Client: The target is a plasmid stabilization protein from the Parcubacteria group, possibly one domain of it: MIITALFYSSKFITELRRLPEDIIILATKKEQIFKDNPLHPSLRLHQLHGKLKGLWSVSITGAYRIIFERQNNGDILFVSIGKHDIYRNL

My starting design is a 94-residue minibinder: MSKDDDVKFPGVKSFEDVVEQVKKLIELRKKNPKKFVMKAEILFPHVVALVQKRALGEALVKGLIEGDEKAVKKALKEIEKAIKELEEEEKKKQ

Co-folded model of the target and the binder:
Amino acid sequence: MIITALFYSSKFITELRRLPEDIIILATKKEQIFKDNPLHPSLRLHQLHGKLKGLWSVSITGAYRIIFERQNNGDILFVSIGKHDIYRNL
Amino acid sequence: MSKDDDVKFPGVKSFEDVVEQVKKLIELRKKNPKKFVMKAEILFPHVVALVQKRALGEALVKGLIEGDEKAVKKALKEIEKAIKELEEEEKKKQ
Repeated sequence: MIITALFYSSKFITELRRLPEDIIILATKKEQIFKDNPLHPSLRLHQLHGKLKGLWSVSITGAYRIIFERQNNGDILFVSIGKHDIYRNL
Repeated sequence: MSKDDDVKFPGVKSFEDVVEQVKKLIELRKKNPKKFVMKAEILFPHVVALVQKRALGEALVKGLIEGDEKAVKKALKEIEKAIKELEEEEKKKQ
């Protein structure tokens, strides 16, 4: 996976700000790992399917994940962060 | 939501980076208030990650959004102090 640029949606920013302090810290570290190597095993990167086609998931913890969209030119947009139920709001 | 409205990753790793972002935000507020708010809010989690204290990130961003220069200066002093304390704690453990 090639990353051209990394962007944040307003939804992602709002969700991240509401998270517990330790999750905010870890998510920001995972973002740096993702930028350096999106295939790093700790991220458990995988593509979503069905109506969520075009979206991807990376793990922050066993409970928290980041959902991102990959553009054809390699741009990455972080669209949501939270627990398992964030898929309902996509 | 087009990526033209989205905010680029700000690369904040030090107190000097925080100061640089604050300076850019003060200027951006004059030019593009909507983009200013988005950038100020994305600075929040990066400051929290750096100082490991949610309250300092909240104080800085609130001061920026409200245009409270005294609150911004106070928050920056406390952020600098928190970073130095974390550095001193790491030296004691090593």

How does it sit on the target?

Consultant: The predictions give it no settled position. Every structure and binding outcome we discuss comes from computation, not from measurement.

Client: The first trial is I42L+Q52K, in the binder's second helix and the following loop, where there are no reliable contacts to compare. Would it disrupt binding?

Consultant: No, it enhances predicted binding, and both mutations carry forward. Binder Leu42 rests against target Tyr8 and Ile13, and binder Lys52 against target Ile25. Leucine's shape may suit that hydrophobic patch, and lysine's long stem can cover an isoleucine, but neither earns the credit alone.

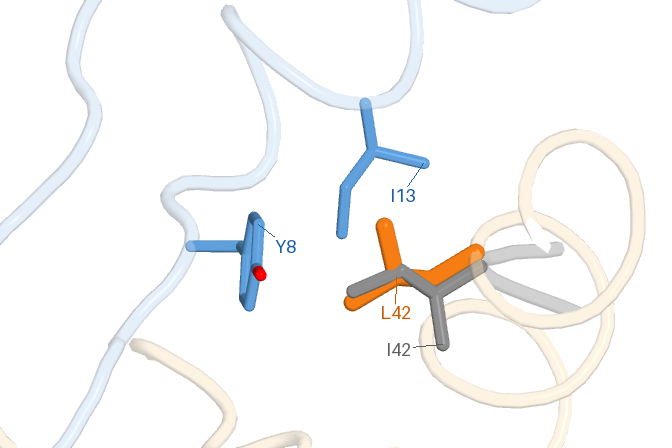
I42L beside target Tyr8 and Ile13, with the old side chain gray, the new one orange and target residues blue. Each close-up shows one of several predicted models, with close polar atoms joined by dashes; the description keeps to bonds found in a majority of the models.

Client: Summarise the consequence of K13V+E41S+L42Y+V48M. Binder Lys13 grazes target Gln32, Glu41 forms a salt bridge with target Arg17, Leu42 meets target Tyr8 and Ile13, and Val48 touches target Ile24.

Consultant: Greatly reduced binding is predicted, with no dependable placement. Serine cannot keep the salt bridge, and tyrosine may crowd the hydrophobic patch, though the four effects cannot be separated.

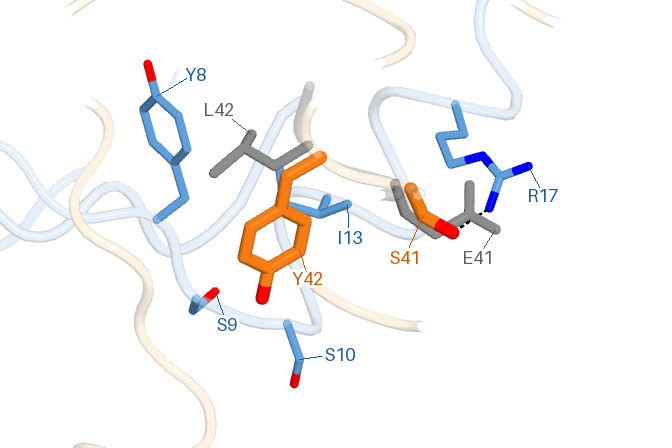
L42Y+E41S near target Tyr8, Ile13 and Arg17.

Client: Assume V48I+K52G is introduced, where the binder leans on target Ile24 and Ile25. Is binding predicted to drop?

Consultant: Yes, it is predicted to drop, and the binder's position becomes uncertain. Glycine leaves no side chain to cover target Ile25 and may loosen the loop; the larger isoleucine could also contribute.

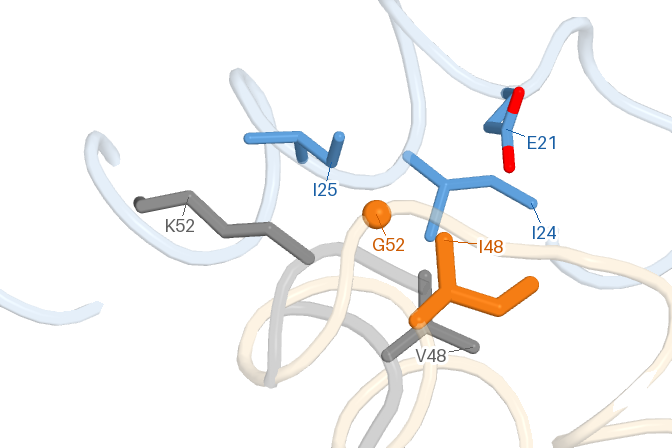
V48I+K52G with target Glu21, Ile24 and Ile25.

Client: Binder Lys53, in the same loop, only brushes target Glu21. Is K53I favourable or unfavourable?

Consultant: Strongly unfavourable in the prediction, which no longer places the binder reliably. So faint a contact hardly explains that, although a positive charge near the glutamate may help.

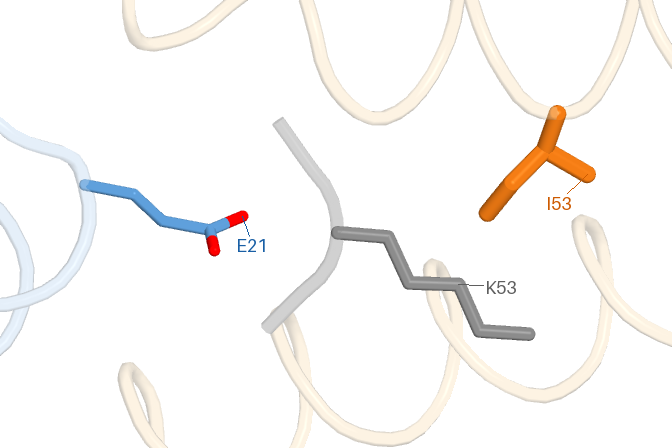
K53I laid onto the earlier design's pose, beside target Glu21.

Client: What would you expect from K13Q+F44N? Binder Lys13 skims target Gln32, while Phe44, on the second helix, lies against target Arg17 and Ile24.

Consultant: I would expect much weaker binding, as no clear arrangement emerges. Asparagine is probably too small to cover the surface the ring did, though the other mutation may share the blame.

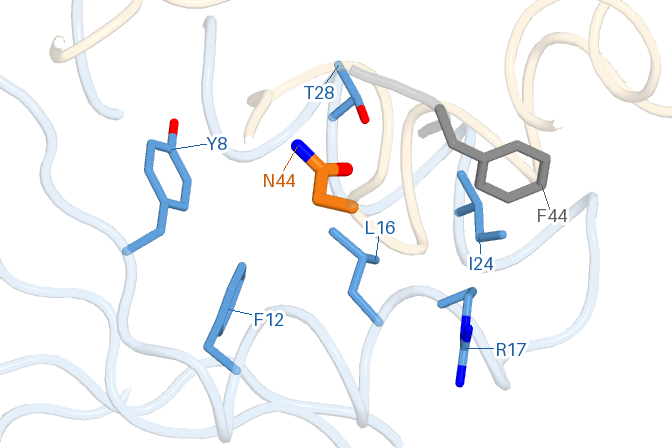
F44N laid onto the earlier pose, near target Leu16, Arg17 and Ile24.

Client: Would P33S+E41K+K52G+R54K disrupt binding? Binder Pro33 has no steady contact, Glu41 pairs with target Arg17, and Lys52 covers target Ile25. Binder Arg54, on the third helix, hydrogen-bonds to the target backbone at Arg17 and Leu19, and meets target Glu21 through packing and a backbone hydrogen bond.

Consultant: Yes, predicted binding is badly disrupted, leaving no trustworthy pose. Binder Lys41 would face a like charge, and lysine at 54 cannot reproduce arginine's spread of hydrogen bonds. Either could matter, as could the glycine.

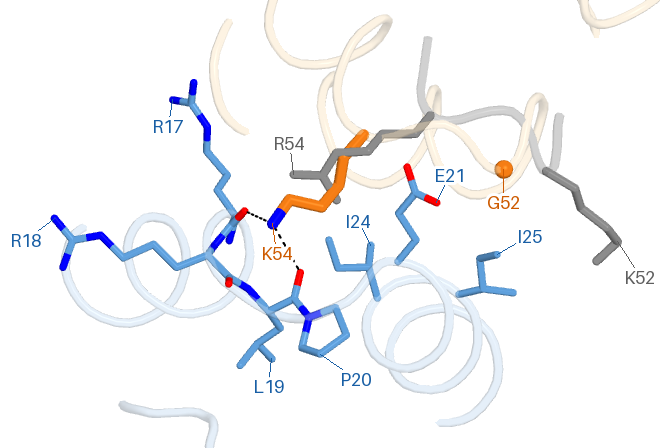
R54K+K52G along target Arg17, Leu19, Glu21 and Ile25.

Client: Summarise V7S+K8R, in the binder's opening loop. Val7 makes a backbone-to-backbone hydrogen bond with target Tyr8, and binder Lys8 rests on target Phe7.

Consultant: Reduced binding is predicted. Binder Ser7 touches target Ala5 and Leu6, bonding to the Leu6 backbone instead, and binder Arg8 has no lasting partner. Binder Asp6, Phe9 and Met38 lose contacts too, suggesting that the loop slips along the target's strand.

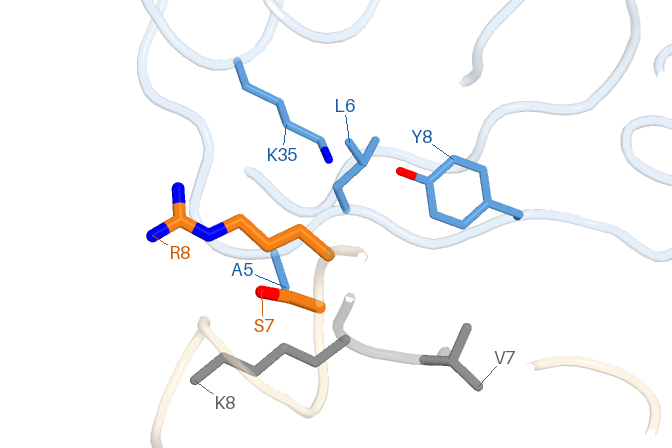
V7S+K8R near target Ala5, Leu6 and Tyr8, with the old binder laid onto the new pose.

Client: Assume P10Q is introduced, replacing a binder loop proline that just reaches target Lys35. Does binding drop?

Consultant: No, it is predicted to rise, making this the best design so far. Binder Gln10 has no steady target contact, and binder Arg54 now sits near the like-charged target Arg17, so the contacts do not explain the gain.

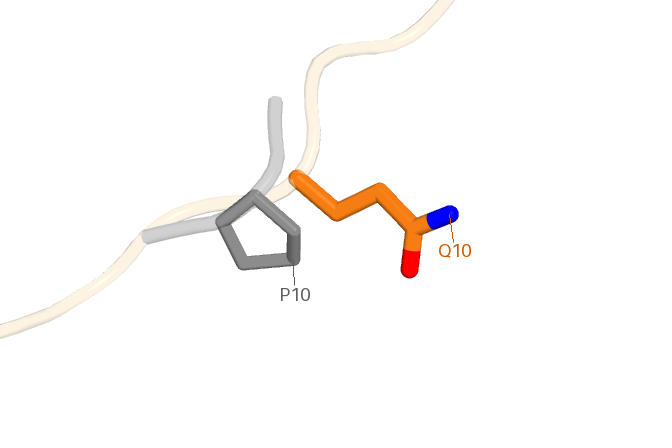
P10Q, with no target residue close enough to be drawn.

Client: State whether V7L is favourable or unfavourable. It replaces the binder valine whose backbone pairs with target Tyr8.

Consultant: Very unfavourable for modelled binding. Binder Leu7 touches target Ala5 instead, while binder Asp6, Lys8 and Phe9 let go of target Leu77, Phe7 and Tyr8. Valine branches close to the backbone and favours an extended chain, which leucine, like serine earlier, may hold less well.

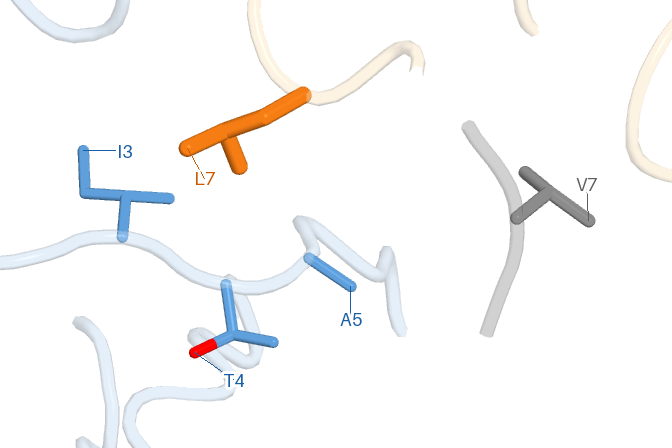
V7L near target Ile3, Thr4 and Ala5, with the old binder laid onto the new pose.

Client: Binder Lys52 lies over target Ile25. What would K52F do to binding, if anything?

Consultant: I would expect it to weaken binding. Binder Phe52 still meets target Ile25, and binder Val48 joins it there, so lost packing is not the explanation. Lysine's charge or flexibility may matter.

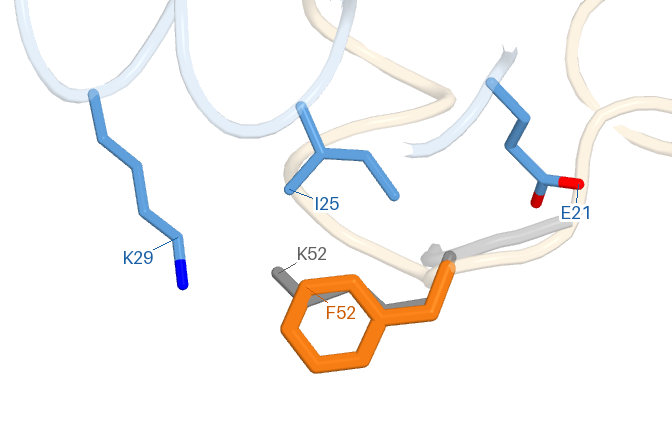
K52F among target Glu21, Ile25 and Lys29.

Client: Would K52M, at that same contact with target Ile25, disrupt binding?

Consultant: Yes, severe disruption is predicted, and the binder has no definite seat. Methionine is long and flexible but uncharged, which points to lysine's charge as useful, perhaps because target Glu21 is nearby.

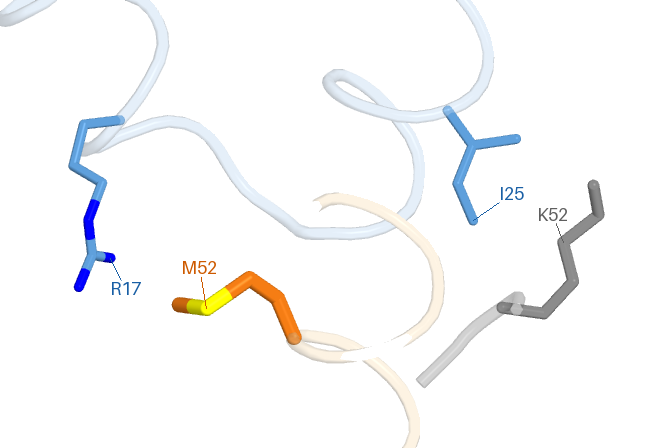
K52M laid onto the earlier pose, with target Arg17 and Ile25.

Client: Summarise M1S+V7D+E41Q+F44V. Binder Met1 and Val7 have backbone hydrogen bonds with target Gln71 and Tyr8, respectively. Binder Glu41 pairs with target Arg17, and Phe44 covers target Arg17 and Ile24.

Consultant: Sharply reduced binding is predicted, without a credible placement. Aspartate may unsettle the strand pairing, while glutamine and valine give up charge and bulk around target Arg17. No single cause is isolated.

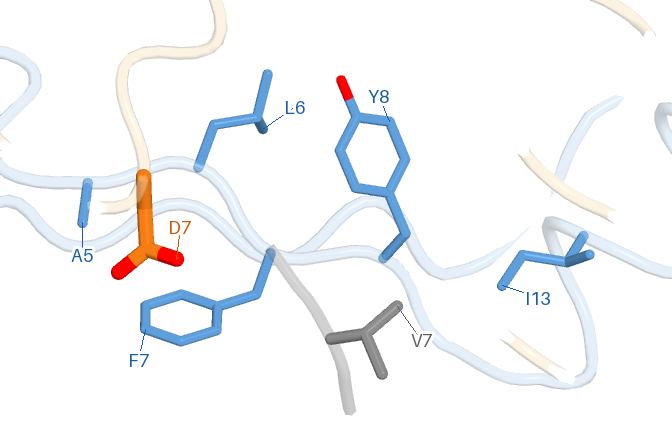
V7D laid onto the earlier pose, beside target Leu6, Phe7 and Tyr8.

Client: Assume D6V+Q10P+F44E+V61F is introduced. Binder Asp6 touches target Leu77, Phe44 lies on target Arg17 and Ile24, and binder Gln10 and Val61 have no regular partners. Is binding predicted to drop?

Consultant: No, it is predicted to rise greatly, and this becomes the best design so far. Binder Val6 nestles against target Phe7 and Leu77, and the restored Pro10 grazes target Lys35. Target Arg17 gains a salt bridge from binder Glu44 and packing from binder Phe61, Glu41 and Pro45. Enclosing that arginine and matching the strands with a hydrophobic residue both plausibly help, but their shares are unknown.

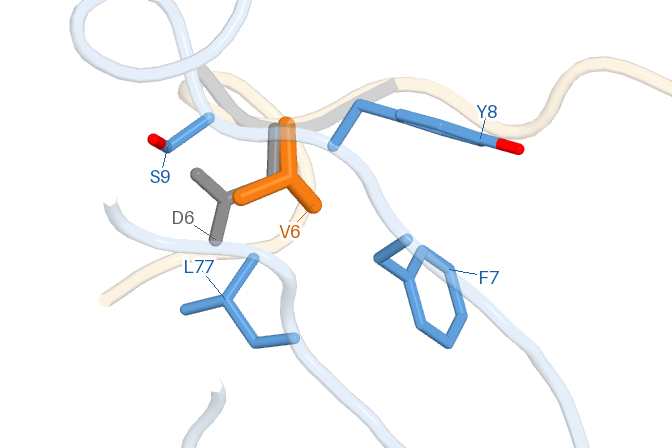
D6V beside target Phe7, Tyr8, Ser9 and Leu77.

Client: Is R54G favourable or unfavourable? Binder Arg54 now hydrogen-bonds to the backbone of target Leu19, and keeps its packing and backbone hydrogen bond with target Glu21.

Consultant: Highly unfavourable, by prediction. Binder Gly54 holds no steady contact, the pose shifts, and binder Val6, Pro45 and His46 lose their packing on target Phe7, Ile24 and Thr28. The arginine seems to anchor the wider interface.

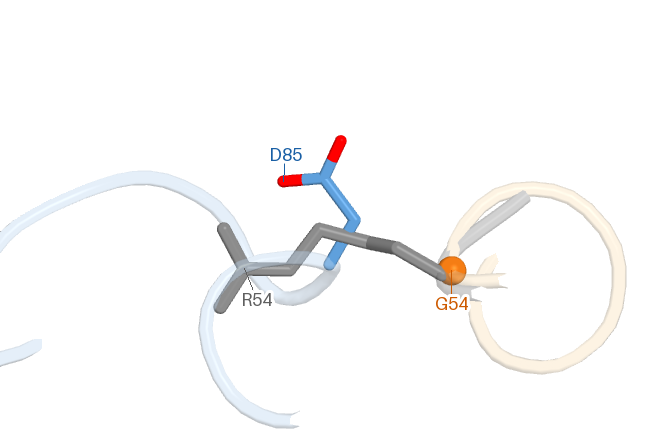
R54G with target Asp85, the old binder laid onto the new pose.

Client: What would you expect from R54E, replacing the same arginine at target Leu19 and Glu21?

Consultant: Much weaker binding is expected. Binder Glu54 still touches target Glu21, but puts two negative charges together and cannot donate arginine's hydrogen bond to the backbone. Binder Pro45 leaves target Arg17, and binder Ala49 and Lys52 leave target Ile25. Repulsion probably compounds the loss of the anchor.

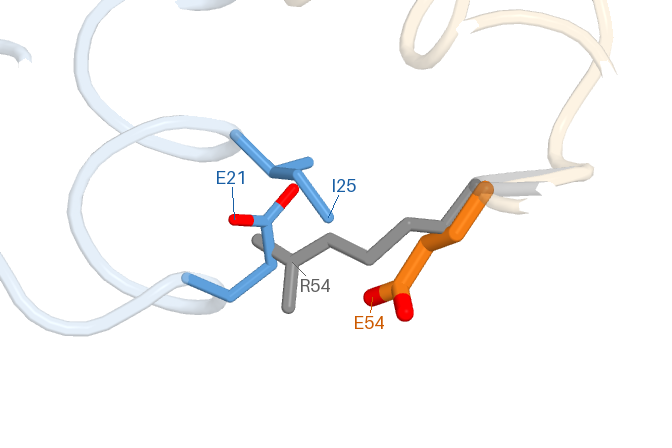
R54E near target Glu21 and Ile25, with the old binder laid onto the new pose.

Client: Would F9A+L42A disrupt binding? Both binder residues press on target Tyr8, and Leu42 also on target Ile13.

Consultant: No, predicted binding looks about the same, and the mutations are not kept. Binder Ala42 retains both partners, while Ala9 touches target Leu6 and Tyr8 and pairs with the Leu6 backbone. Binder His46 trades target Thr28 and Glu31 for a hydrogen bond to target Tyr8. Such rearrangements may offset the lost bulk.

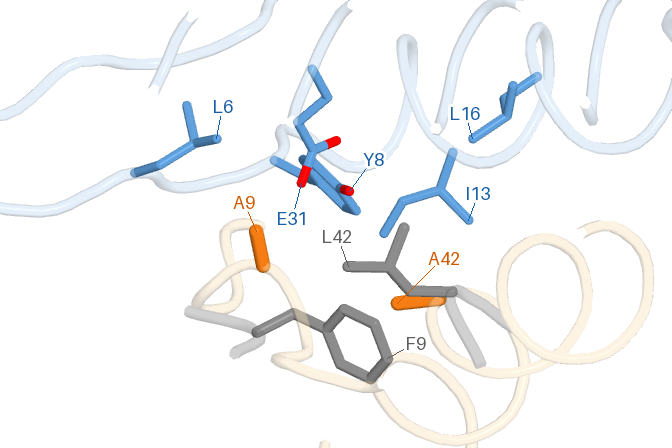
F9A+L42A around target Leu6, Tyr8 and Ile13.

Client: Summarise M1V+K52L. Binder Met1 now rests on target Ser9 and Leu77, and Lys52 on target Ile25.

Consultant: Computed binding is far lower, and the pose is unresolved. That fits the other uncharged replacements of binder Lys52, although shortening Met1 may also cost something.

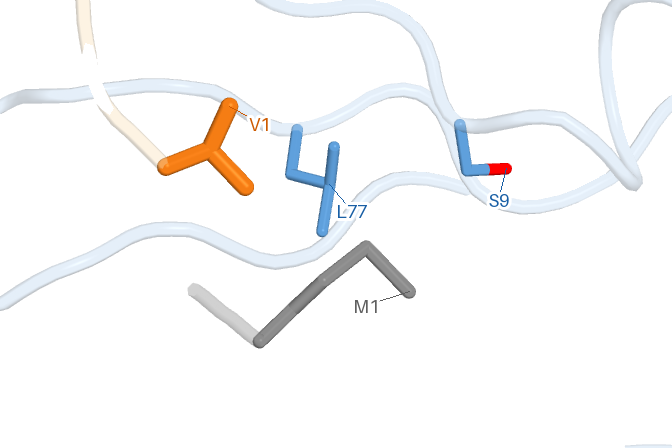
M1V laid onto the earlier pose, beside target Ser9 and Leu77.

Client: Assume H46N is introduced. Binder His46, on the second helix, lies against target Thr28 and Glu31 and hydrogen-bonds to the latter. Does binding drop?

Consultant: Yes, it is predicted to drop steeply, with no convincing placement. Asparagine can form hydrogen bonds too, but probably lacks the ring's reach and packing surface.

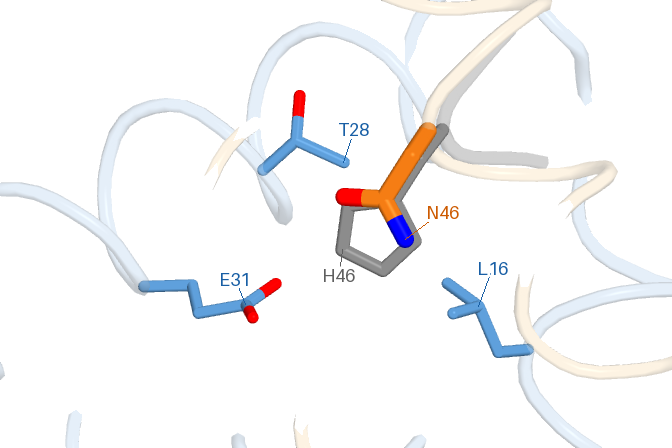
H46N laid onto the earlier pose, near target Leu16, Thr28 and Glu31.

Client: State whether L42M+E44Q is favourable or unfavourable. Binder Leu42 sits on target Tyr8 and Ile13, and Glu44 forms a salt bridge with target Arg17.

Consultant: Unfavourable for predicted binding. Binder Met42 additionally reaches target Phe12 and Leu16, but Gln44 offers target Arg17 only a hydrogen bond, and binder Arg54 stops packing against target Glu21. The lost charge may outweigh the added packing, though neither mutation appears alone.

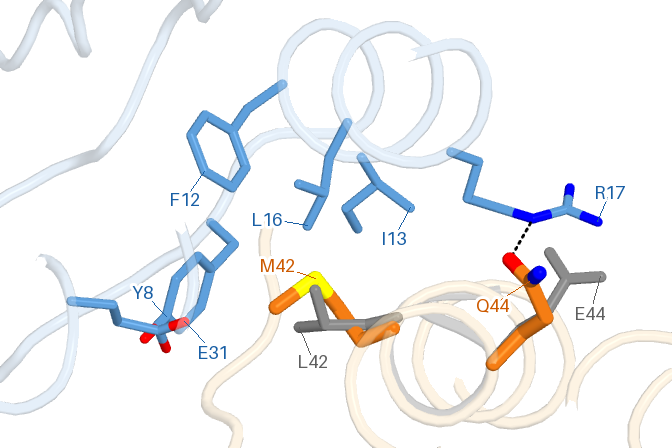
L42M+E44Q among target Tyr8, Phe12, Ile13, Leu16 and Arg17.

Client: Which design is best overall?

Consultant: The one from the thirteenth trial, which differs from the start by D6V+I42L+F44E+Q52K+V61F. It ranks far above the start, with a confidently predicted interface.

Its sequence is: MSKDDVVKFPGVKSFEDVVEQVKKLIELRKKNPKKFVMKAELLEPHVVALVKKRALGEALFKGLIEGDEKAVKKALKEIEKAIKELEEEEKKKQ

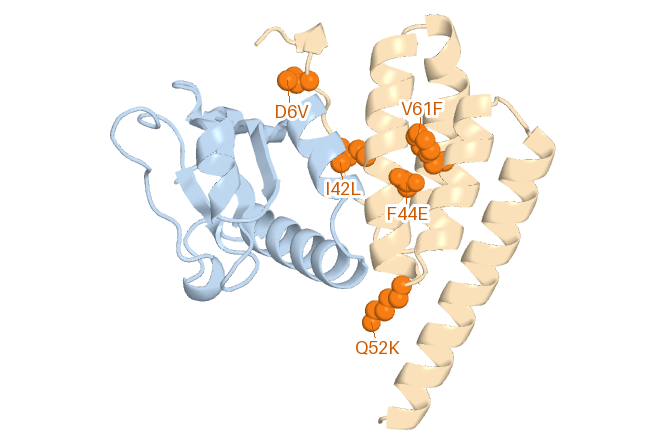
The whole final complex, target pale blue and binder pale orange, with side chains that differ from the start as orange spheres.

Client: What does this target want from a binder?

Consultant: The predictions favour surrounding target Arg17 with glutamates at binder positions 41 and 44, plus packing from Pro45 and Phe61, though that evidence comes from combined mutations. Single mutations support binder Arg54 at target Leu19 and Glu21, binder His46 at target Thr28 and Glu31, and binder Lys52 over target Ile25, with Lys53 beside it.

Along the target's strands, they favour an extended binder segment, with Val7 pairing backbones with target Tyr8 and hydrophobic Val6 against target Phe7 and Leu77. Binder position 42 suits leucine against target Tyr8 and Ile13, although alanine is tolerated alongside F9A.

They count against removing the negative charges around target Arg17, putting glutamate or glycine at binder position 54, shrinking binder His46, or swapping the binder's lysines at 52 and 53 for hydrophobic residues. Even a mild-looking change at binder Val7 is best avoided, since it can cost the modelled backbone pairing.